Q: A tryptophan stands out at this site, among other aromatic rings and scattered acidic side chains. The target is an Agenet domain-containing protein from asterids: MGFKRGDVIEVASKDEGFVGSYYEAIVVCQPLKKDYIVQYKTLMRDDHSGPLTEFVTLDELRPVPPEIPVSRFDVHDRVDAYSNDGWWVGKITGKIGATYFVYFELSGDECGYGISDLRVHQDWADGKWICSKEGAISV

The starting design is a minibinder of 86 residues: GLSLPEKIEWSREKIAEWQSMIAELKAAYEARRAELQAQLNGADGATAAELEIDIFRLDARYTRMQRQLKKGLSRIQNYLARLLAQ

Here is the predicted structure of the unmutated complex.
């Protein structure tokens, strides 16, 4: 499965210890069979000359996940929370009013998010989406 | 769940862990960049062009990973501050 120029995708690191976030980017080109150049949507170069451009491998890329509409999240649901230029994997721990609390296992912290800043967590493996909210179709 | 004192201690341990990861990433990056720069200093033509691309790739990868870790560290530090204010 390959990507082409102009595709909107997410970059996920395969480096040890850094799994757990996804950054939206656009494919610029494919210079080699499994190598891509991408430009990030919001991450900027350190010298502020423009958006960060990176050489990434095919196994670090995934499509933007399909939207899975939900009316609510339940405690223990795996979610991605949008914060600081990217989506961060966490787990729902509770809700007070319209605010969901999300625990981030790797960093050991907890933050509050509105439902519009959350999405169902999905894994991309072997050209397939794997929904972590398995078997439960609430719609 | 964890008691408030336990959450505070856990958060301090995580802060130390994340600071160590940031330092390790920086050290690895600096070592690799110095290797590539030394090779570039002795290169010309197509070899120099390839090494400049390799340095650009390394710098971009480091920028993204370092920001990921620093954002995570900042989030943990803010969480600890909220726990201490209770």
């Amino acid at each position: 499965m390959g990507f082409k120029r102009g595709d909107v995708i997410e970059v996920a690191s395969k480096d040890e210890g850094f799994v757990g976030s996804y950054y939206e980017a656009i494919v610029v080109c494919q210079p080699l069979k499994k190598d891509y150049i991408v430009q990030y949507k919001t991450l900027m170069r350190d010298d502020h000359s423009g958006p960060l451009t990176e050489f990434v491998t095919l196994d670090e890329l995934r499509p933007v996940p399909p939207e899975i509409p939900v009316s609510r999240f339940d405690v223990h649901d795996r979610v991605d929370a949008y914060s600081n230029d990217g989506w961060w994997v966490g787990k729902i721990t509770g809700k007070i009013g319209a605010t969901y609390f999300v625990y981030f296992e790797l960093s050991g912290d907890e933050c509050g998010y509105g439902i519009s800043d959350l999405r169902v967590h999905q894994d991309w493996a072997d050209g397939k989406w794997i929904c972590s909210k398995e078997g439960a179709i609430s719609v | 769940g964890l008691s408030l004192p336990e959450k505070i201690e856990w958060s301090r341990e995580k802060i130390a862990e994340w600071q160590s990861m940031i330092a390790e990433l920086k050290a690895a990056y600096e070592a690799r960049r110095a290797e590539l720069q030394a090779q570039l200093n002795g290169a010309d033509g197509a070899t120099a062009a390839e090494l400049e691309i390799d340095i650009f790739r390394l710098d971009a990868r480091y920028t993204r990973m370092q920001r990921q870790l620093k954002k995570g560290l900042s989030r943990i530090q803010n969480y600890l501050a909220r726990l201490l204010a209770q």

How do the two meet?

A: The binder lays its second helix across the site, with a little support from its first. None of these binders has been made or assayed, so every structure and outcome is computed. Each variant is ranked against the current lead, initially the starting design.

Q: What does the first trial, Q68R in the second helix, do?

A: It is predicted to be strongly deleterious. The binder's Gln68 hydrogen-bonds to the target's Ser21 and Phe18 backbone and rests against Phe18 and Trp88. With arginine, no reliable binding arrangement emerges, perhaps because a longer, charged side chain fits poorly among those rings.

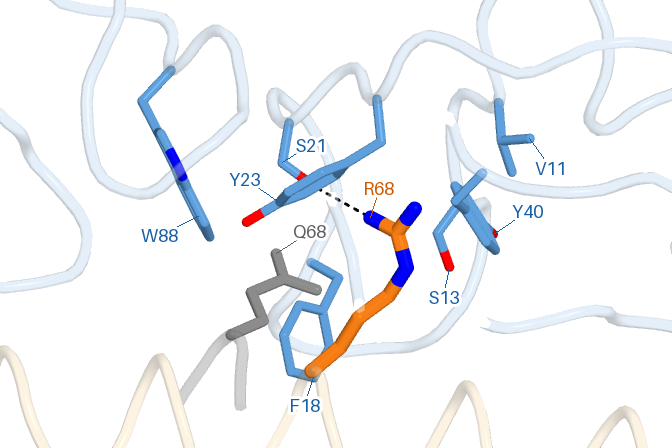
Q68R, with the old side chain gray, the new one orange, and target residues including Phe18, Ser21 and Trp88 blue. These views use one predicted model apiece and draw its polar contacts as dashes; the discussion ignores those that don't recur across predictions.

Q: And R57L, earlier in that helix?

A: Predicted affinity decreases sharply. The binder's Arg57 lies against the target's Phe55, and the leucine variant cannot be placed with confidence. Arginine's reach or charge may matter on this acidic surface.

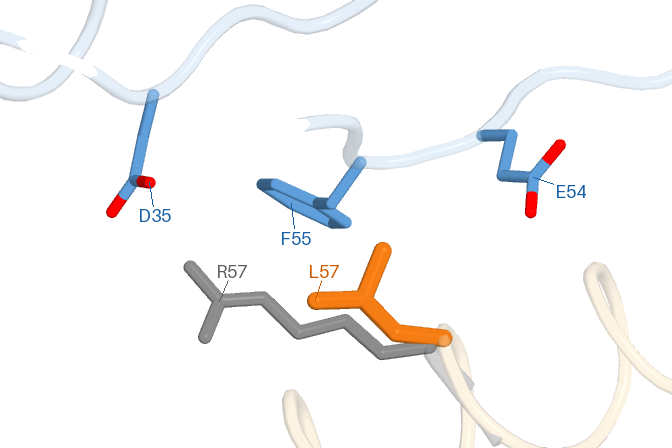
R57L, laid onto the earlier design's pose, near target Asp35, Glu54 and Phe55.

Q: What about K14L and M65R together, one in each helix?

A: The pair is predicted to be highly deleterious. In the current lead, Lys14 touches target Ser107, and Met65 touches target Asp15 and Phe18. The variant has no dependable bound structure, and this trial cannot divide the blame.

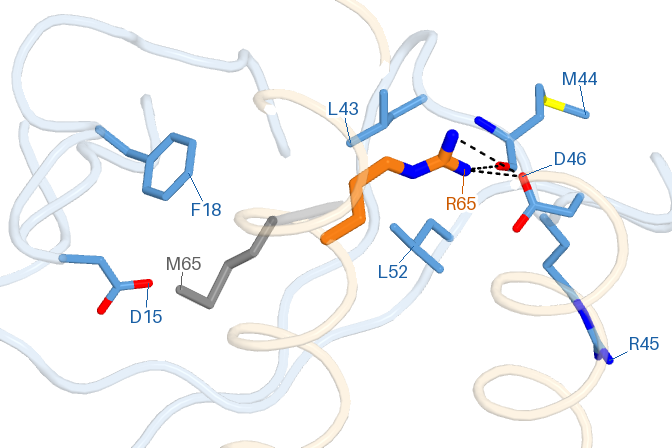
M65R, with target residues including Asp15 and Phe18.

Q: How does A16E in the first helix fare?

A: It is predicted to be neutral and is not kept. Neither alanine nor glutamate makes lasting contact with the target, and the small contact shifts elsewhere appear to have little net effect.

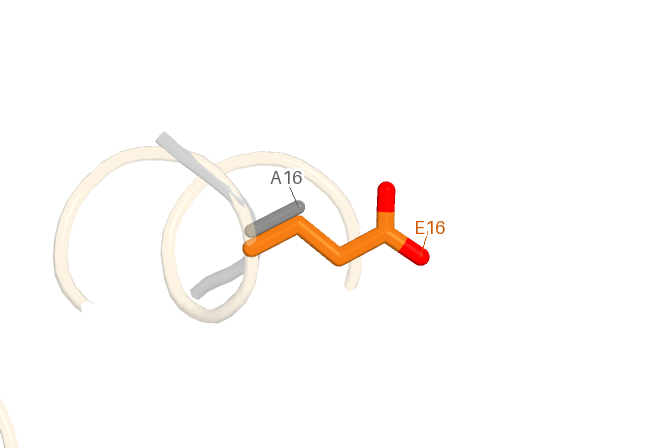
A16E, with no target residue near enough to draw.

Q: What happens with K71A in the second helix?

A: Predicted affinity increases greatly, and this becomes the current lead. The binder's Lys71 touches target Asn84, whereas Ala71 touches both Asn84 and Trp88. Meanwhile, the binder's Gln68 trades contact with target Trp88 for Val19. A small methyl group probably settles beside the tryptophan ring more easily than a long, charged chain.

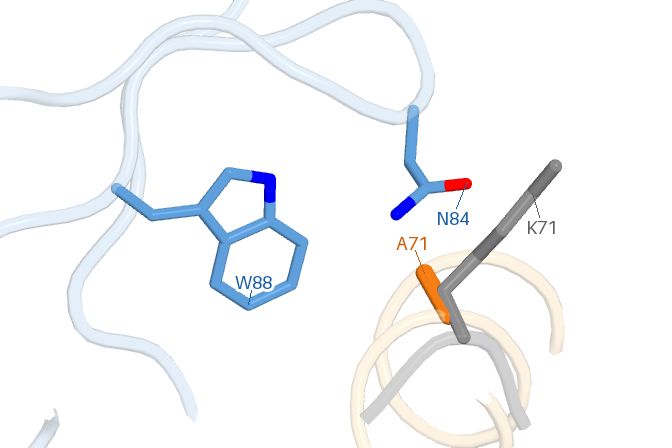
K71A beside target Asn84 and Trp88.

Q: With Ala71 in place, what do Q68L and R75V do?

A: Together they are predicted to be severely deleterious. The binder loses the Gln68 hydrogen bond to target Ser21. It also loses Arg75, which forms a salt bridge with the target's Asp109, hydrogen-bonds to its Ser107 and lies along its Phe104 and Cys111. Neither new side chain can make such polar bonds, which may explain why no convincing complex forms.

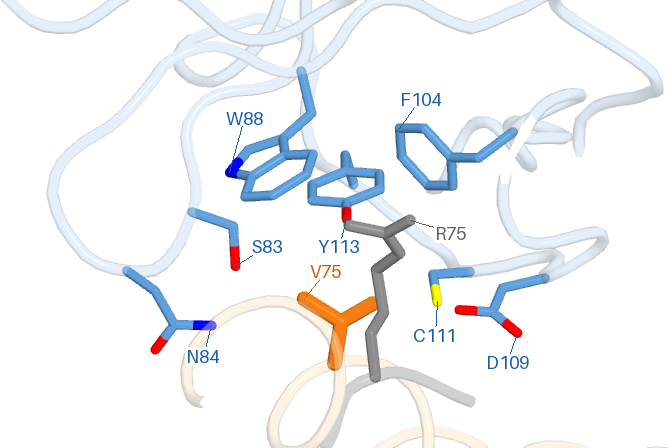
R75V among target residues including Phe104, Asp109 and Cys111.

Q: And W10R, in the first helix?

A: That substitution is predicted to be beneficial and joins K71A in the current lead. The binder's Trp10 only grazes target Tyr103 and Gly108, while Arg10 hydrogen-bonds to that tyrosine and to the glycine's backbone. A flexible polar chain seems to suit this spot, although removing the bulky ring could also be what helps.

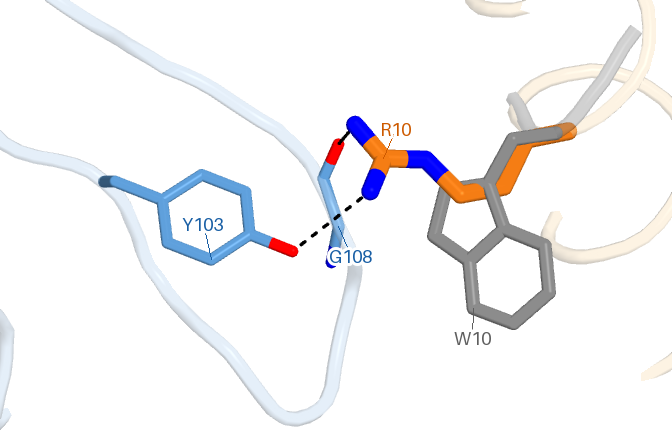
W10R beside target Tyr103 and Gly108.

Q: What comes of L69Y with Y79K?

A: There is a large decrease in predicted affinity. Binder position 69 touches target Phe18 either way, but Lys79 contacts only target Asp109, where Tyr79 also covers Glu110. In the binder's first helix, Arg10 and Lys14 lose hydrogen bonds to the target as well. Either substitution could be responsible, so adding positive charge near acids is no guarantee of a gain.

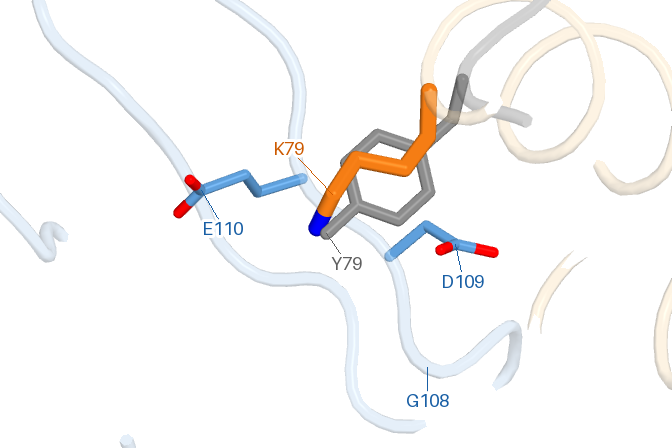
Y79K near target Gly108, Asp109 and Glu110.

Q: How about R75V with R82V, toward the end of the second helix?

A: Predicted affinity decreases steeply. The binder gives up Arg75's network around target Asp109, along with Arg82's hydrogen bond to the backbone of target Glu110, and its placement becomes uncertain. Valine is short, nonpolar and a poor helix former, any of which could contribute.

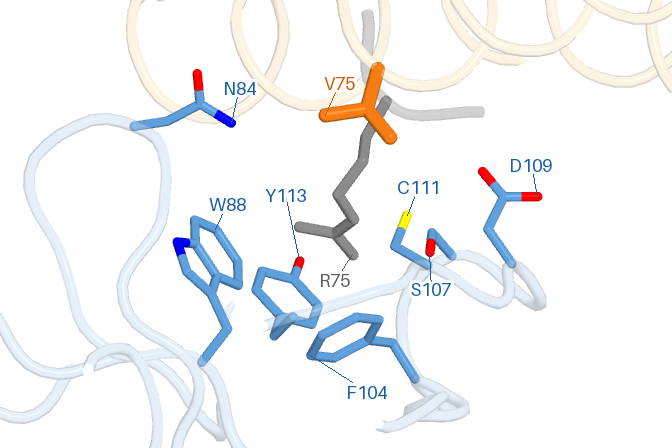
R75V with target residues including Phe104, Ser107 and Asp109.

Q: What does Y79F do alone?

A: It is predicted to be neutral, so Tyr79 stays. Phenylalanine lies against target Asp109 and Glu110 just as tyrosine does, suggesting that the hydroxyl is dispensable.

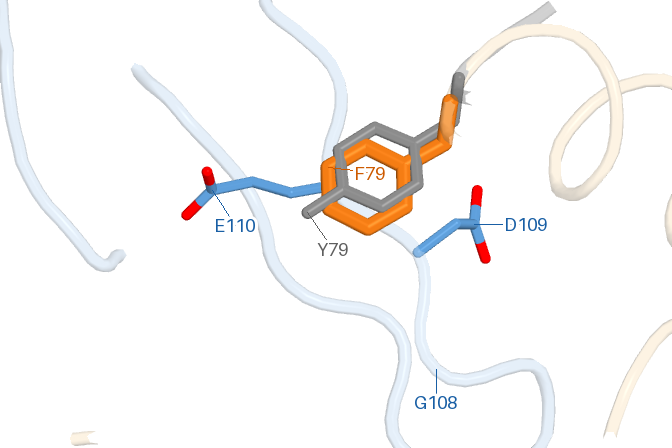
Y79F next to target Gly108, Asp109 and Glu110.

Q: And T63G with R64P, midway along the second helix?

A: This combination is predicted to be strongly deleterious. In the current lead, Thr63 touches target Asp46 and Leu52, while Arg64 hydrogen-bonds to target Tyr40 and pairs with the charge of target Glu54. The variant finds no credible fit. Glycine and proline both tend to destabilize helices, so the damage may go beyond lost contacts.

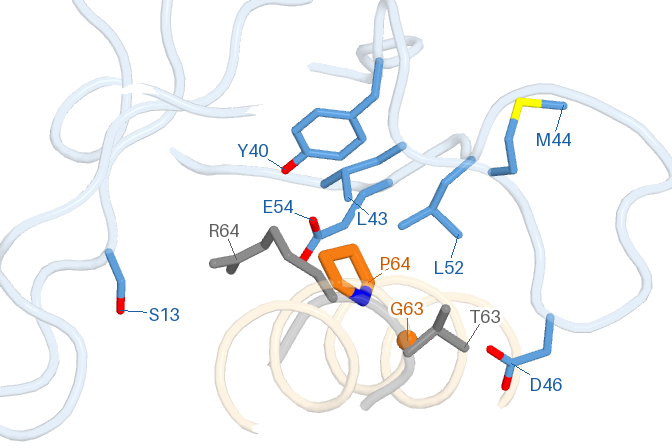
T63G and R64P, laid onto the earlier design's pose, near target Tyr40, Asp46, Leu52 and Glu54.

Q: What follows from R10G and R67A?

A: Predicted affinity hardly changes, and the current lead stands. Gly10 loses the hydrogen bonds to target Tyr103 and Gly108. Ala67 merely brushes target Leu43, where Arg67 has a salt bridge to target Asp46 and a hydrogen bond to the Met44 backbone. The contacts do not explain why losing all this costs so little.

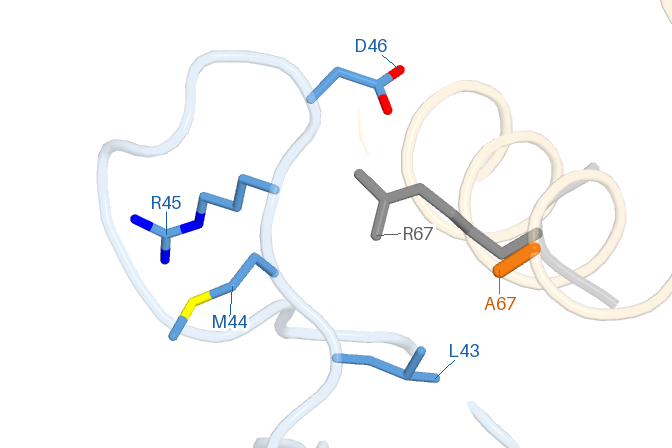
R67A beside target Leu43, Met44, Arg45 and Asp46.

Q: What if two tyrosines go in, I53Y and R75Y?

A: They are predicted to be very deleterious. The binder's Ile53 rests on target Phe55 and its Arg75 bridges to target Asp109, but the variant has no trustworthy placement. Losing that charge is a plausible cause, though Arg75 is not changed in isolation.

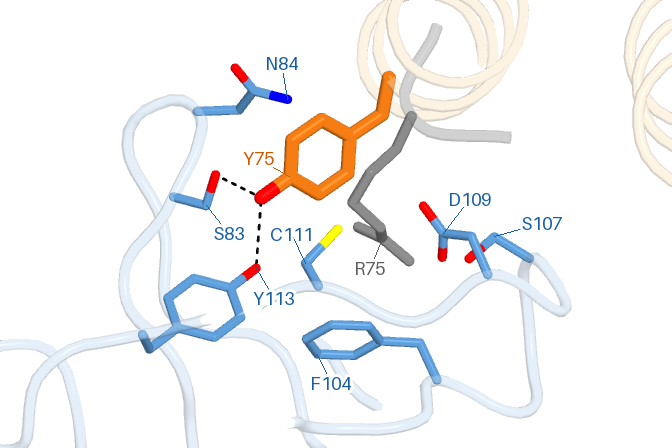
R75Y amid target residues including Phe104, Asp109 and Tyr113.

Q: How do R61H and R64W compare with the current lead?

A: Predicted affinity decreases greatly. Both binder arginines form salt bridges with target Glu54, and Arg61 also reaches the target's Glu60 and Phe55 backbone. The replacement rings presumably cannot reproduce this charge pairing, and the bound arrangement is left unresolved.

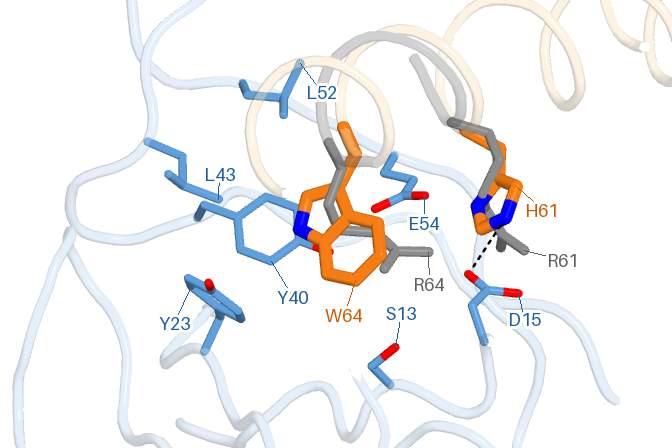
R61H and R64W near target residues including Asp15, Tyr40 and Glu54.

Q: And R64P paired with R67E?

A: The pair is predicted to be severely deleterious. The binder's salt bridges to target Glu54 and Asp46 are removed, and no reliable complex results. Proline may distort the helix, and glutamate may repel Asp46, but their effects cannot be separated.

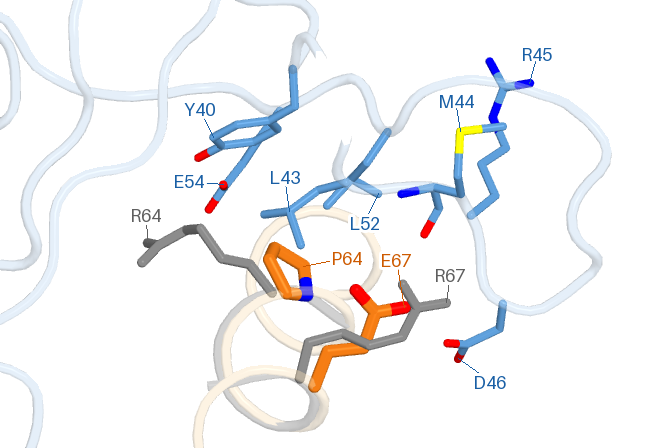
R64P and R67E, laid onto the earlier design's pose, near target Tyr40, Asp46 and Glu54.

Q: What about M65E with G72V?

A: Predicted affinity increases, and both substitutions enter the current lead. The binder's Gly72 scarcely reaches target Trp88, whereas Val72 sits against it. Met65 only skims target Asp15 and Phe18, while Glu65 contacts that ring but brings its negative charge close to the aspartate. Better packing on the tryptophan may outweigh the repulsion, though neither substitution can take sole credit.

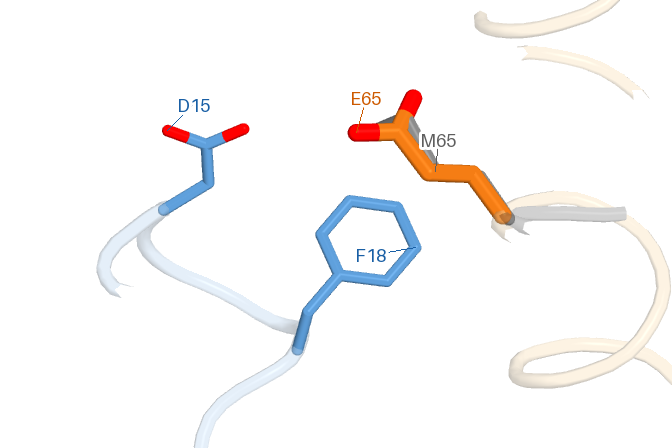
M65E beside target Asp15 and Phe18.

Q: What does reversing that charge with E65R do?

A: It is predicted to be neutral, so Glu65 remains. Arg65 keeps the contact with target Phe18 and forms a salt bridge with target Asp15, yet brings no clear advantage. Charge here seems to matter little. That casts suspicion on K14L in the earlier pairing with M65R, although the surrounding sequence differs.

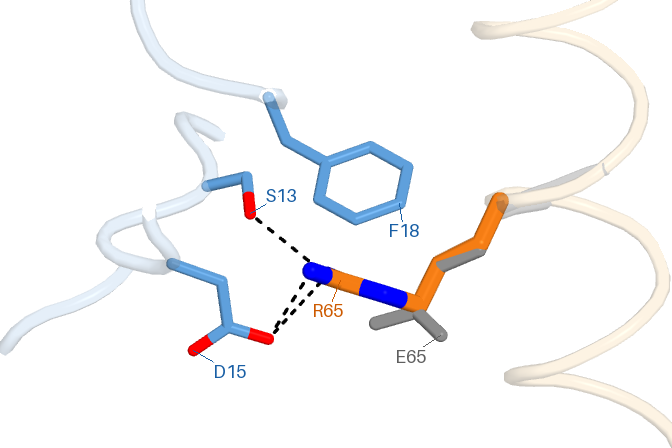
E65R with target Ser13, Asp15 and Phe18.

Q: And R64H by itself?

A: It is predicted to be deleterious and is not carried forward. The binder's His64 still hydrogen-bonds to target Tyr40 and adds contact with target Tyr23, but the salt bridge to target Glu54 becomes a hydrogen bond. The binder's Glu65 and Gln68 also lose touch with target Phe18. Arginine's charge and length therefore seem useful here.

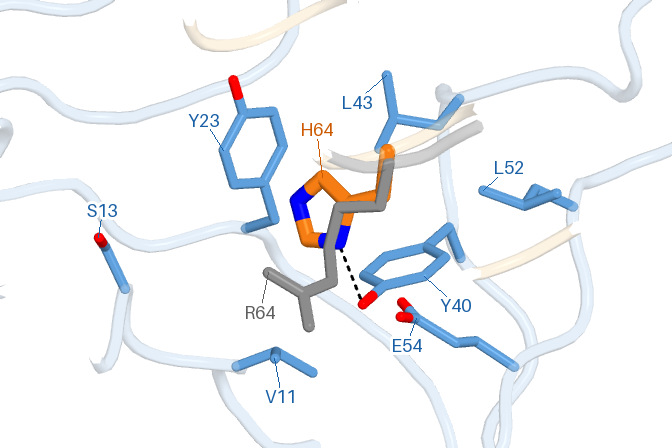
R64H among target residues including Tyr23, Tyr40, Leu43 and Glu54.

Q: Which design ranks highest overall?

A: The one carrying W10R, M65E, K71A and G72V, with a confidently modelled interface and predicted affinity far above the start: GLSLPEKIERSREKIAEWQSMIAELKAAYEARRAELQAQLNGADGATAAELEIDIFRLDARYTREQRQLKAVLSRIQNYLARLLAQ

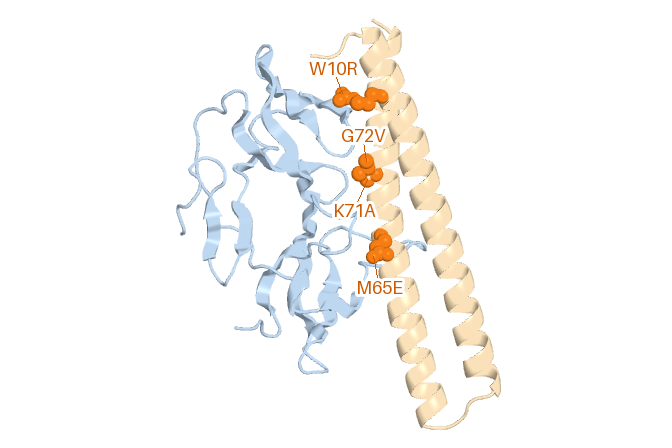
The whole final complex, with the target pale blue, the binder pale orange and side chains that differ from the start as orange spheres.

Q: So what does this target want from a binder?

A: The predictions favor an unbroken helix that presents arginines to the target's acids and compact nonpolar groups to its tryptophan. The clearest support is for alanine at binder position 71 beside target Trp88, arginine at 64 facing target Tyr40 and Glu54, glutamine at 68 by target Ser21, and arginine at 57 on target Phe55. Paired substitutions give less direct support for the binder's Val72 on target Trp88, Arg61 near target Glu54 and Glu60, and Arg75 against target Asp109.

Elsewhere on the binder, position 79 accepts tyrosine or phenylalanine, and 65 accepts either charge. Arginine ranks above tryptophan at 10, though its hydrogen bonds may be dispensable. The predictions disfavor lysine at 71, arginine at 68, leucine at 57 and histidine at 64, as well as combinations that put proline in the binding helix or strip away Arg61 or Arg75.